Nanobody substitutions against a DUF2442 domain protein

An aspartate sits on a strand of our target, with a proline, an asparagine and a phenylalanine from the binder gathered around it. The target is a DUF2442 domain-containing protein from Bacteroidota, and the binder is a nanobody. Every structure and every effect on binding here is a computational call on a predicted interface, with nothing measured.

The target sequence: MEIEVKKVWFADDHIFIQTVSGEERSHPLKWFPKLLNASIDERESYELSPFGIHWEKLDEDLSFEGFFS

The starting nanobody: EVQLVESGGGLVQPGGSLRLSCAASGFRVKHQPMSWVRQAPGKGLEWIGRINFVGSTKYNPSLQSLVTISRDNSKNTLYLQMNSLRAEDTATYYCARREHGPGDTLYWGQGTTVTVSS

Predicted structure:
């Protein structure tokens, strides 16, 4: 099962993803203290891979599949 | 159905080496950050390390010279290589997948027991 994500953003104390098919999913930032306590610049300094979002500086990884489980 | 099944544990002499396996089903190990943890008898959990979906590894600094995490994506299997084993490495070893949820949430296998004794 491949999940292709086209957009990642932060709103309402949540992190959101949107797939290329238009599905949206989100998680509360409070589940991820490293993201919750990070500055806006740190949160937005991530790398996308085919399987998830990687924050090298924060040492955090969120898989795309985790948004759909 | 998600499952993690650890294997490869057993009795080993001090100074020995052992490779543990974690066979995953219901998801692809390359799609997730995956971890190894252990629990010695009567002790709390100790984090060993993780491999993420781009293949980057990070280890507990106290163990990093003794352990290596790898995976074989074609077999959907995670490995933990352990060298120079000591009595204090006696523990049940678990692989784990991070669940997205409140707190430090992990989905664990049943574990495989390593006993280091002469």
């Amino acid at each position: 099962m491949e999940i292709e994500v086209k957009k990642v953003w932060f709103a309402d104390d949540h992190i959101f993803i949107q797939t290329v098919s238009g599905e949206e999913r989100s998680h509360p930032l409070k589940w991820f203290p490293k993201l919750l306590n990070a500055s806006i610049d740190e949160r937005e300094s991530y790398e996308l891979s085919p399987f998830g979002i990687h924050w090298e500086k924060l040492d955090e990884d969120l898989s795309f599949e985790g948004f759909f489980s | 159905e998600v499952q993690l099944v650890e294997s490869g544990g057993g009795l080993v002499q001090p100074g020995g080496s052992l490779r543990l396996s974690c066979a995953a089903s219901g998801f692809r190990v390359k799609h997730q950050p995956m971890s190894w943890v252990r629990q010695a008898p009567g002790k709390g959990l100790e984090w060993i390390g993780r491999i993420n979906f781009v293949g980057s590894t990070k280890y507990n600094p106290s163990l990093q010279s003794l352990v290596t995490i790898s995976r074989d994506n074609s077999k959907n299997t995670l490995y933990l290589q352990m060298n120079s084993l000591r009595a204090e490495d006696t523990a049940t070893y678990y692989c784990a997948r991070r669940e997205h949820g409140p707190g430090d949430t992990l989905y664990w296998g049943q574990g495989t027991t390593v006993t280091v004794s002469s």

Numbering runs sequentially along each chain, with no antibody scheme. That aspartate is the target's Asp61, and its binder partners are Pro33, Asn52 and Phe53. Beside it, target Asp59 and Glu60 pair with positively charged binder side chains. CDR1 lies against target Phe51 and Glu65, while CDR3 reaches target His27, Trp31 and the helical residues Gly66 and Phe67. Each variant is built on the running best and compared with it.

We begin with Gly101Pro in CDR3, where the glycine only grazes target Trp31. In the prediction, this variant looks like a far worse binder than the running best. It has no reliable bound position, so we cannot read its contacts. Proline restricts the backbone and may prevent a loop shape that glycine allows.

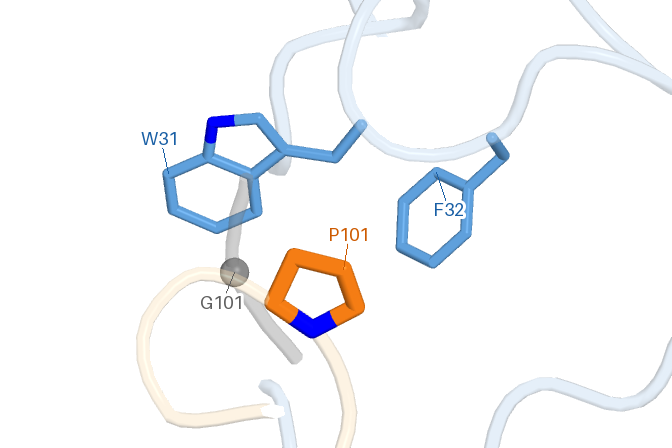
Gly101Pro beside target Trp31 and Phe32, with the old residue in gray, the new in orange and the target's in blue. Each close-up shows one of several predicted models, with close polar atoms joined by dashes; the text follows the consensus of the predictions, so the two can differ.

Pro33Val changes the CDR1 residue that rests against target Asp61. Its predicted affinity class is improved, and it becomes the running best. Valine keeps that contact. Elsewhere, binder His100 gains a hydrogen bond to the target's Ser63 backbone, while binder Phe53 and Arg98 lose their packing against target Ser49 and Phe32, respectively. Replacing the rigid proline may let the loops settle more favorably.

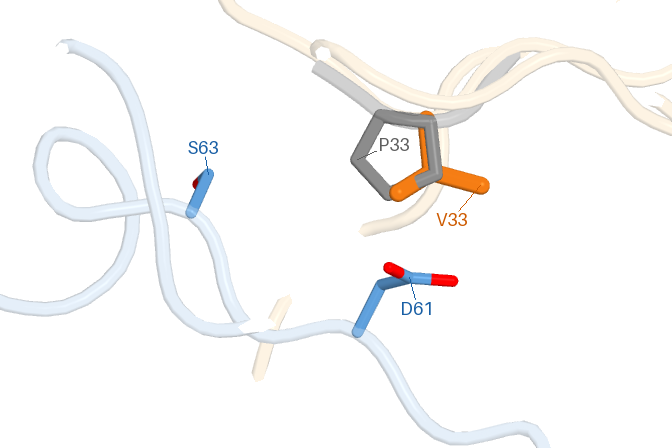
Pro33Val with target Asp61 and Ser63.

Arg50Lys/Arg98Met alters two arginines. In CDR2, Arg50 now forms salt bridges with target Asp59 and Asp61; in CDR3, Arg98 pairs with target Glu60 and hydrogen-bonds to the Asp61 backbone. Computed scoring against the target places this variant far below the running best. No dependable complex emerges. Lysine keeps a charge but has less reach, and methionine is neutral, so either could weaken the hold on this acidic strand.

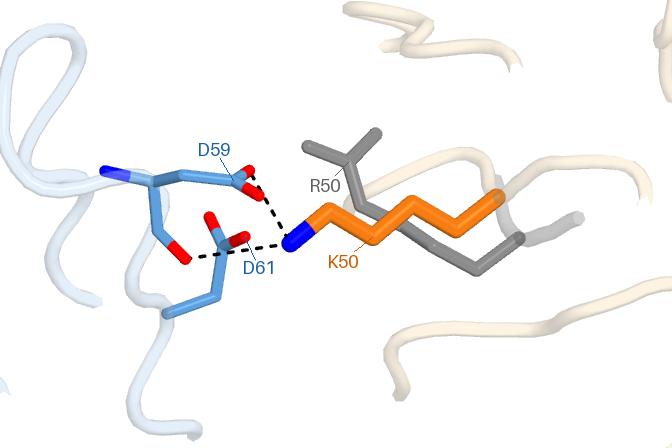
Arg50Lys with target Asp59 and Asp61.

Gly101Trp puts the largest side chain where glycine brushes target Trp31. The prediction classifies this mutant as strongly affinity-reducing. Its placement on the target is uncertain. Since proline also fares badly here, the loop probably needs glycine's small size, its backbone freedom, or both.

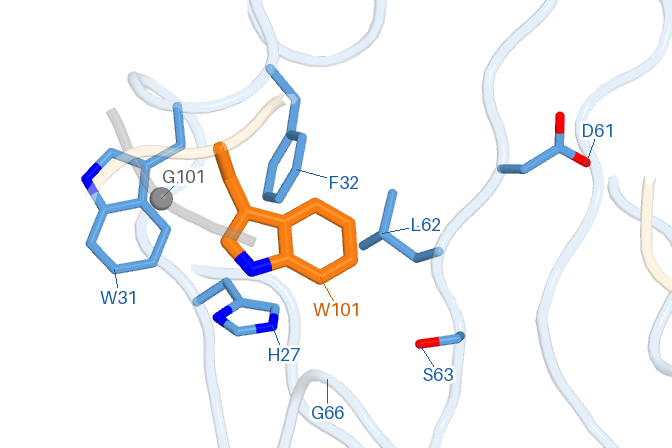
Gly101Trp among target residues including His27, Trp31 and Phe32.

Phe53Leu/His100Leu replaces two rings. Phe53 in CDR2 lies against target Phe51 through Ile53 and Asp61 through Ser63. His100 hydrogen-bonds to target His27 and the backbones of Ser63 and Gly66, and also nestles against Leu62 and Phe67. The variant is predicted to leave this binder far less able to bind the target. There is no trustworthy arrangement to inspect. Leucine offers neither a flat ring nor side-chain hydrogen bonds, and either loss might matter.

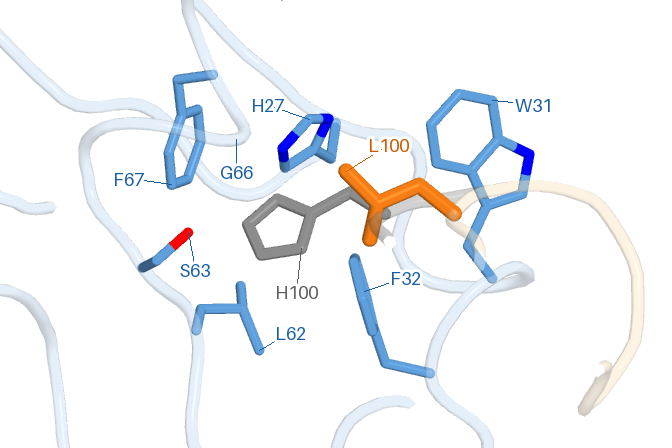
His100Leu with target His27, Ser63, Gly66 and their neighbors.

Lys30Glu/His31Ala takes us to CDR1, where both original residues touch target Phe51, and His31 also packs against and hydrogen-bonds to target Glu65. As modelled, it looks like a better binder than the running best, and both substitutions carry forward. The Phe51 contacts survive, while position 31 lets go of Glu65. Binder Val54 now meets target His54, and binder Arg50 loses its bridge to target Asp61. A small residue at 31 may fit more easily, though we cannot divide the credit.

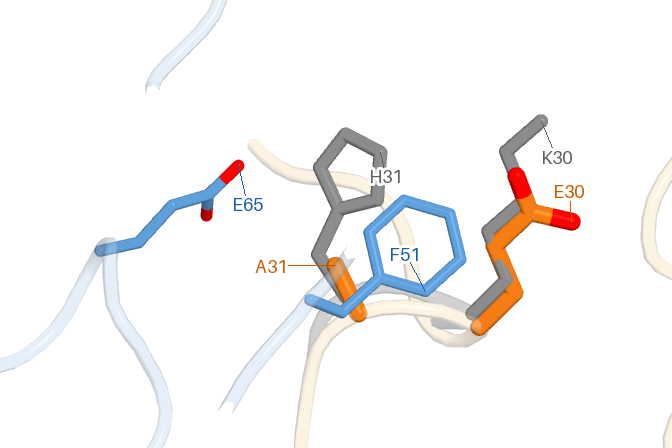
Lys30Glu/His31Ala with target Phe51 and Glu65.

His100Phe/Gly101Phe changes the histidine bonded to target His27, Ser63 and Gly66, along with the glycine near target Trp31. The computed affinity class is severely compromised. The nanobody finds no convincing seat. Phenylalanine is aromatic but cannot supply histidine's hydrogen bonds, and a second ring next door may crowd the loop.

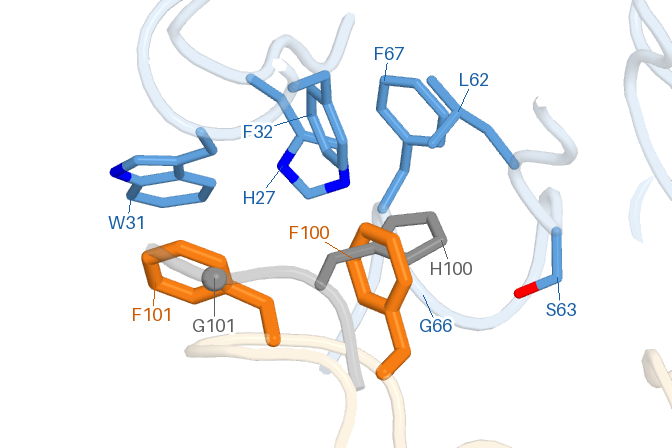
His100Phe/Gly101Phe with target residues including His27, Trp31 and Phe67.

Ala31Asn puts a polar side chain where alanine leans on target Phe51. Scoring of the predicted complex places it far below the running best. Yet asparagine keeps that contact and restores both packing and a hydrogen bond with target Glu65. The contacts do not explain the drop, and they remind us that an extra hydrogen bond need not improve a design.

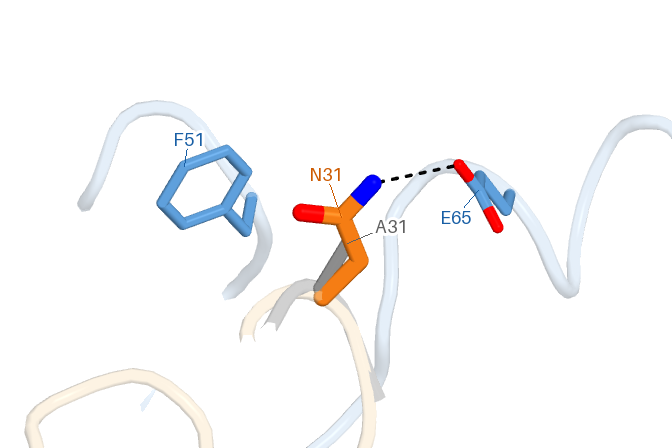
Ala31Asn with target Phe51 and Glu65.

Arg50Asn/Pro102Ala exchanges the arginine paired with target Asp59 and the CDR3 proline lying against target Trp31. This mutant's predicted classification is strongly affinity-reducing. Its binding geometry is unresolved. Asparagine cannot form a salt bridge, and alanine gives up proline's ring and stiffness, so either substitution could be responsible.

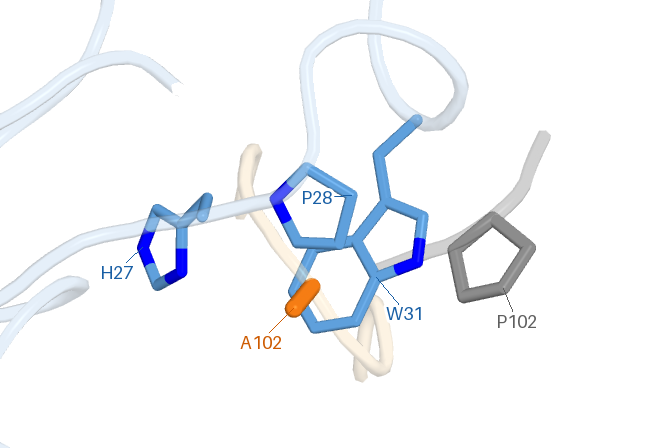
Pro102Ala, laid onto the earlier design's pose, with target His27, Pro28 and Trp31.

Arg98Asn/Gly101Ser lies wholly in CDR3, at the arginine holding target Glu60 and the Asp61 backbone, and the glycine skimming target Trp31. The variant is expected to leave the binder much less able to bind. No clear docking position appears. Lost charge and reduced loop freedom are both plausible causes.

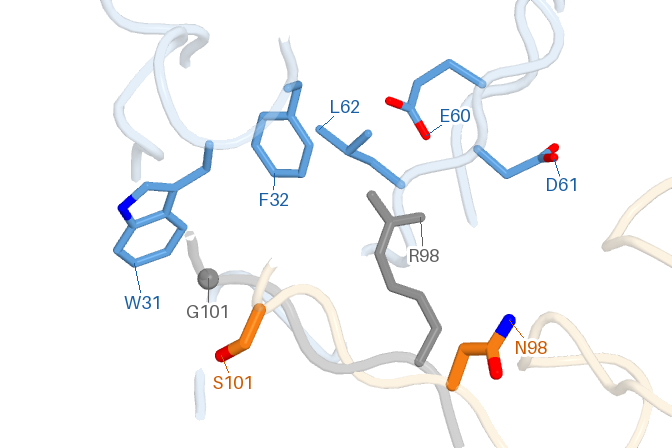
Arg98Asn/Gly101Ser with target residues including Trp31, Glu60 and Asp61.

Phe27Thr/Arg98Gly changes that same partner of target Glu60, together with a CDR1 phenylalanine that scarcely reaches target Glu65. Computationally, it looks like a far worse binder than the running best. The complex is too uncertain to assign contacts. Glycine removes the charged side chain entirely, and losing the phenylalanine might also disturb the shape of CDR1.

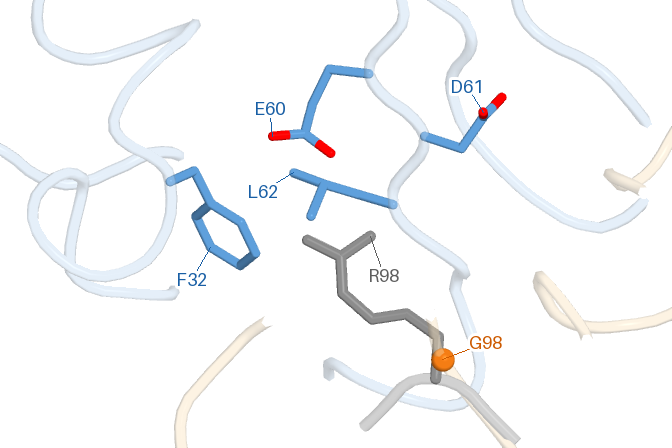
Arg98Gly with target Phe32, Glu60, Asp61 and Leu62.

Arg98Asn now comes alone, replacing the side chain that links to target Glu60 and the backbone of Asp61. Its predicted affinity class is heavily compromised. The asparagine makes no consistent contact with the target. Here we can assign the loss to one position, and the likely reason is that reaching these partners takes arginine's length and positive charge.

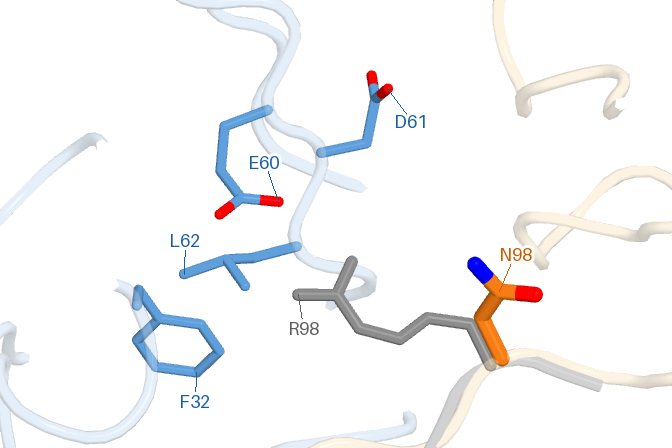
Arg98Asn with target Phe32, Glu60, Asp61 and Leu62.

Thr105Ser trims a methyl group from a CDR3 residue with no sustained target contact. Computed scoring places it about level with the running best, so threonine stays. Serine does not engage the target either, which probably explains why the change matters so little.

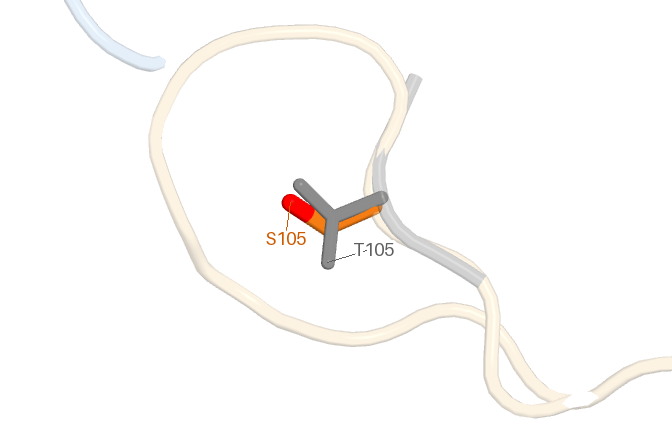
Thr105Ser, with no target residue near enough to draw.

Arg50Met/Gly103Arg replaces the arginine bridging to target Asp59 and a CDR3 glycine at the fringe of target Trp31. The computed classification for this mutant is affinity-reducing. Methionine only brushes target Asp61, and the new arginine finds no regular partner. Net charge is unchanged, which suggests that where a charge sits matters, although the two effects are not separated.

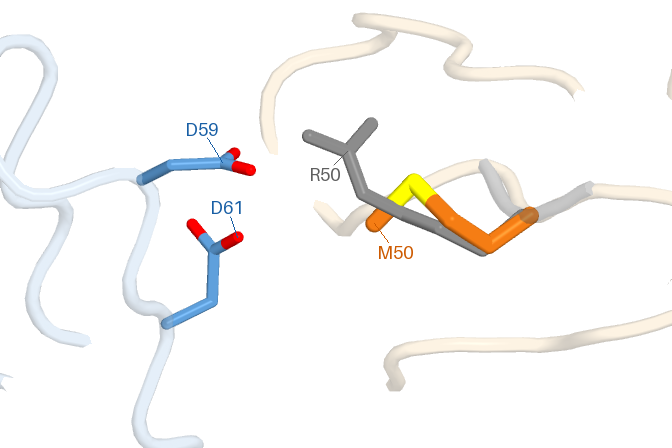
Arg50Met with target Asp59 and Asp61.

Glu30Lys/Val54Leu reverses the charge of a residue touching target Phe51 and lengthens the CDR2 side chain against target His54. The variant is predicted to leave the binder better able to bind, and it becomes the running best. Both contacts persist. Binder Arg50 regains its bridge to target Asp61, while binder Gln32 loses a hydrogen bond to target Ser63. Leucine may cover the histidine more fully, and lysine may suit the acidic surface, but neither is tested alone.

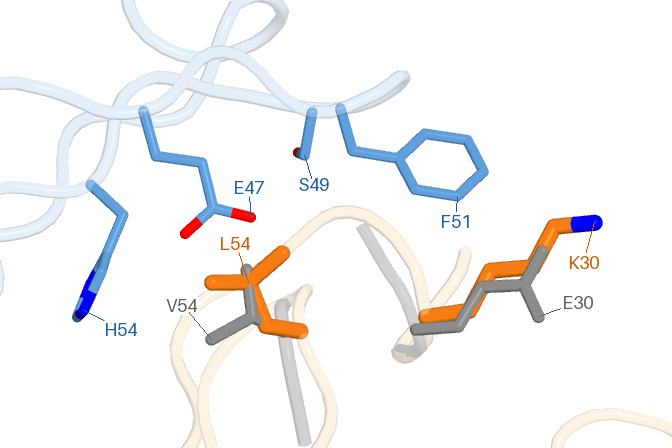
Glu30Lys/Val54Leu with target Glu47, Ser49, Phe51 and His54.

His100Leu/Gly101Phe returns to the histidine lodged among target His27, Ser63 and Gly66, and the glycine beside target Trp31. In the model, this looks like a much worse binder than the running best. Leucine touches target Glu65 and Gly66, and phenylalanine meets target Trp31, Gly66 and Ser69. CDR2 picks up contacts with target His54 and Glu47, but the histidine's hydrogen bonds are gone. Binder Arg98 also releases target Glu60 and Asp61, and binder Arg28 loses a salt bridge to target Glu65. The nanobody seems to shift, gaining packing at the cost of its polar anchors.

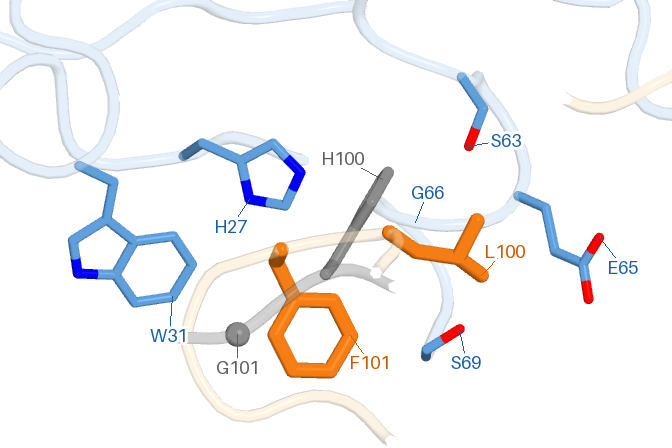
His100Leu/Gly101Phe, with the old binder laid onto the new pose, near target Trp31, Glu65, Gly66 and Ser69.

Arg50Leu/Phe53Trp alters the arginine spanning target Asp59 and Asp61, and the ring seated among target Ser49, Phe51 through Ile53, and Asp61 through Ser63. The modelled affinity class is severely compromised. No bound arrangement is credible enough to interpret. Leucine cannot pair with the aspartates, and tryptophan may be too large for the space.

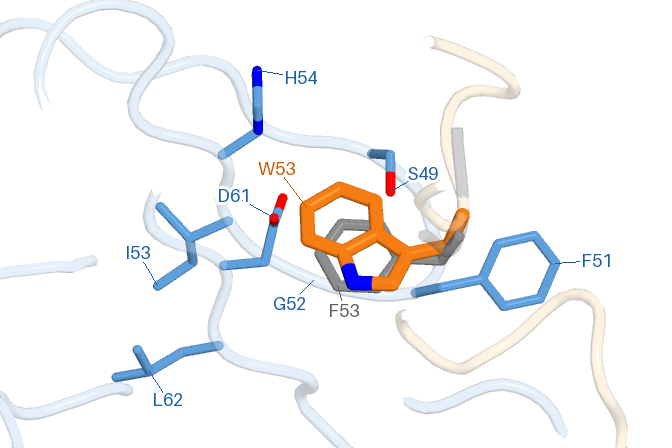
Phe53Trp with target residues including Ser49, Phe51, Ile53 and Asp61.

Phe53Pro/Leu54Val replaces that same broadly packed ring and the leucine against target His54. Scoring of the modelled interface places it far below the running best. Proline retains only the contact with target Asp61, while valine still reaches His54. Binder Arg28 loses its bridges to target Glu2 and Glu65, and binder Arg50 its bridge to Asp61. Valine is present in earlier running bests, so the lost ring is the likelier cause, though it is not isolated.

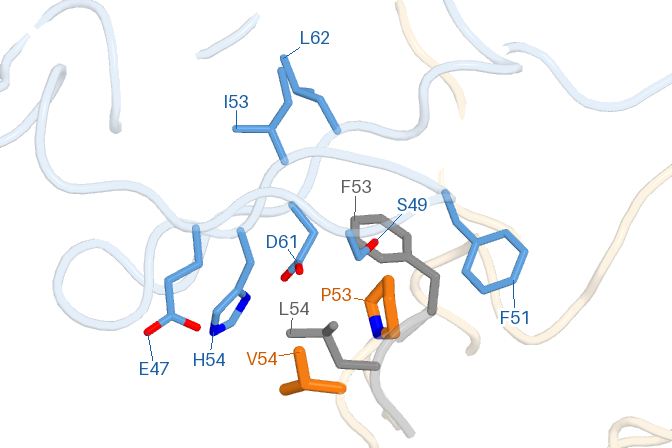
Phe53Pro/Leu54Val with target residues including Phe51, His54 and Asp61.

Asn52Asp/His100Arg changes the CDR2 asparagine hydrogen-bonded to target Asp61 and the histidine bonded to target His27, Ser63 and Gly66. The prediction classifies this mutant as strongly affinity-reducing. It yields no well-defined complex. The new aspartate may repel the target's, and arginine may fit poorly where a compact ring sits.

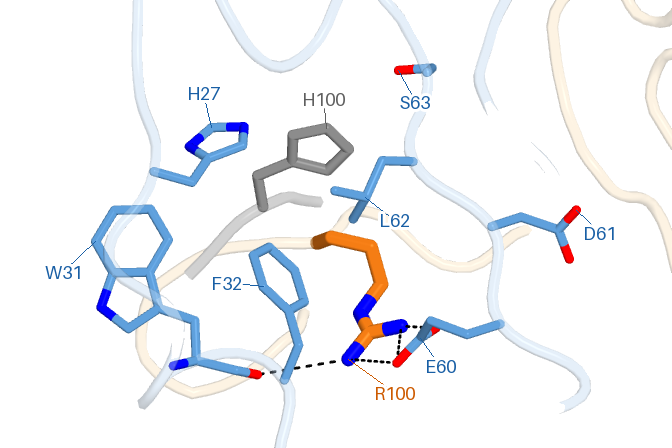
His100Arg with target residues including His27, Phe32, Leu62 and Ser63.

The best design overall is therefore the starting nanobody with His31Ala/Pro33Val/Val54Leu, position 30 having returned to lysine. It is predicted to bind far better than the start, and its interface is modelled with confidence.

Its sequence: EVQLVESGGGLVQPGGSLRLSCAASGFRVKAQVMSWVRQAPGKGLEWIGRINFLGSTKYNPSLQSLVTISRDNSKNTLYLQMNSLRAEDTATYYCARREHGPGDTLYWGQGTTVTVSS

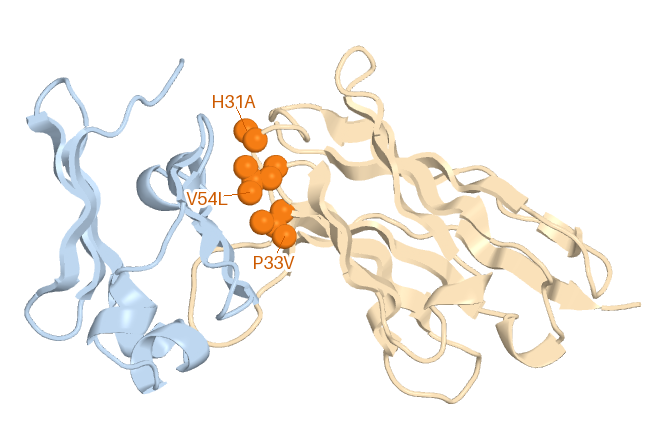
The whole final complex, with the target pale blue, the binder pale orange and the side chains that differ from the start as orange spheres.

So what does this target want? The predictions favor positive charges placed along its acidic strand: binder Arg98 against target Glu60, Arg50 against Asp59 and Asp61, and Lys58 against Asp59, with the binder's neutral Asn52 hydrogen-bonding to Asp61. The evidence is most direct for Arg98, while Lys58 is never varied. They also favor two binder rings, Phe53 for broad packing and His100 for packing combined with hydrogen bonds, although both are changed only in paired substitutions. Next to that histidine, the preferred loop keeps Gly101 and rests Pro102 on target Trp31.

Around this core, the predictions favor modest nonpolar side chains on the binder: alanine at 31 against target Phe51, valine at 33 against target Asp61, and leucine at 54 against target His54. They argue against asparagine at 31, proline or bulk at 101, exchanging the two rings, and giving up the arginines that face the acidic strand.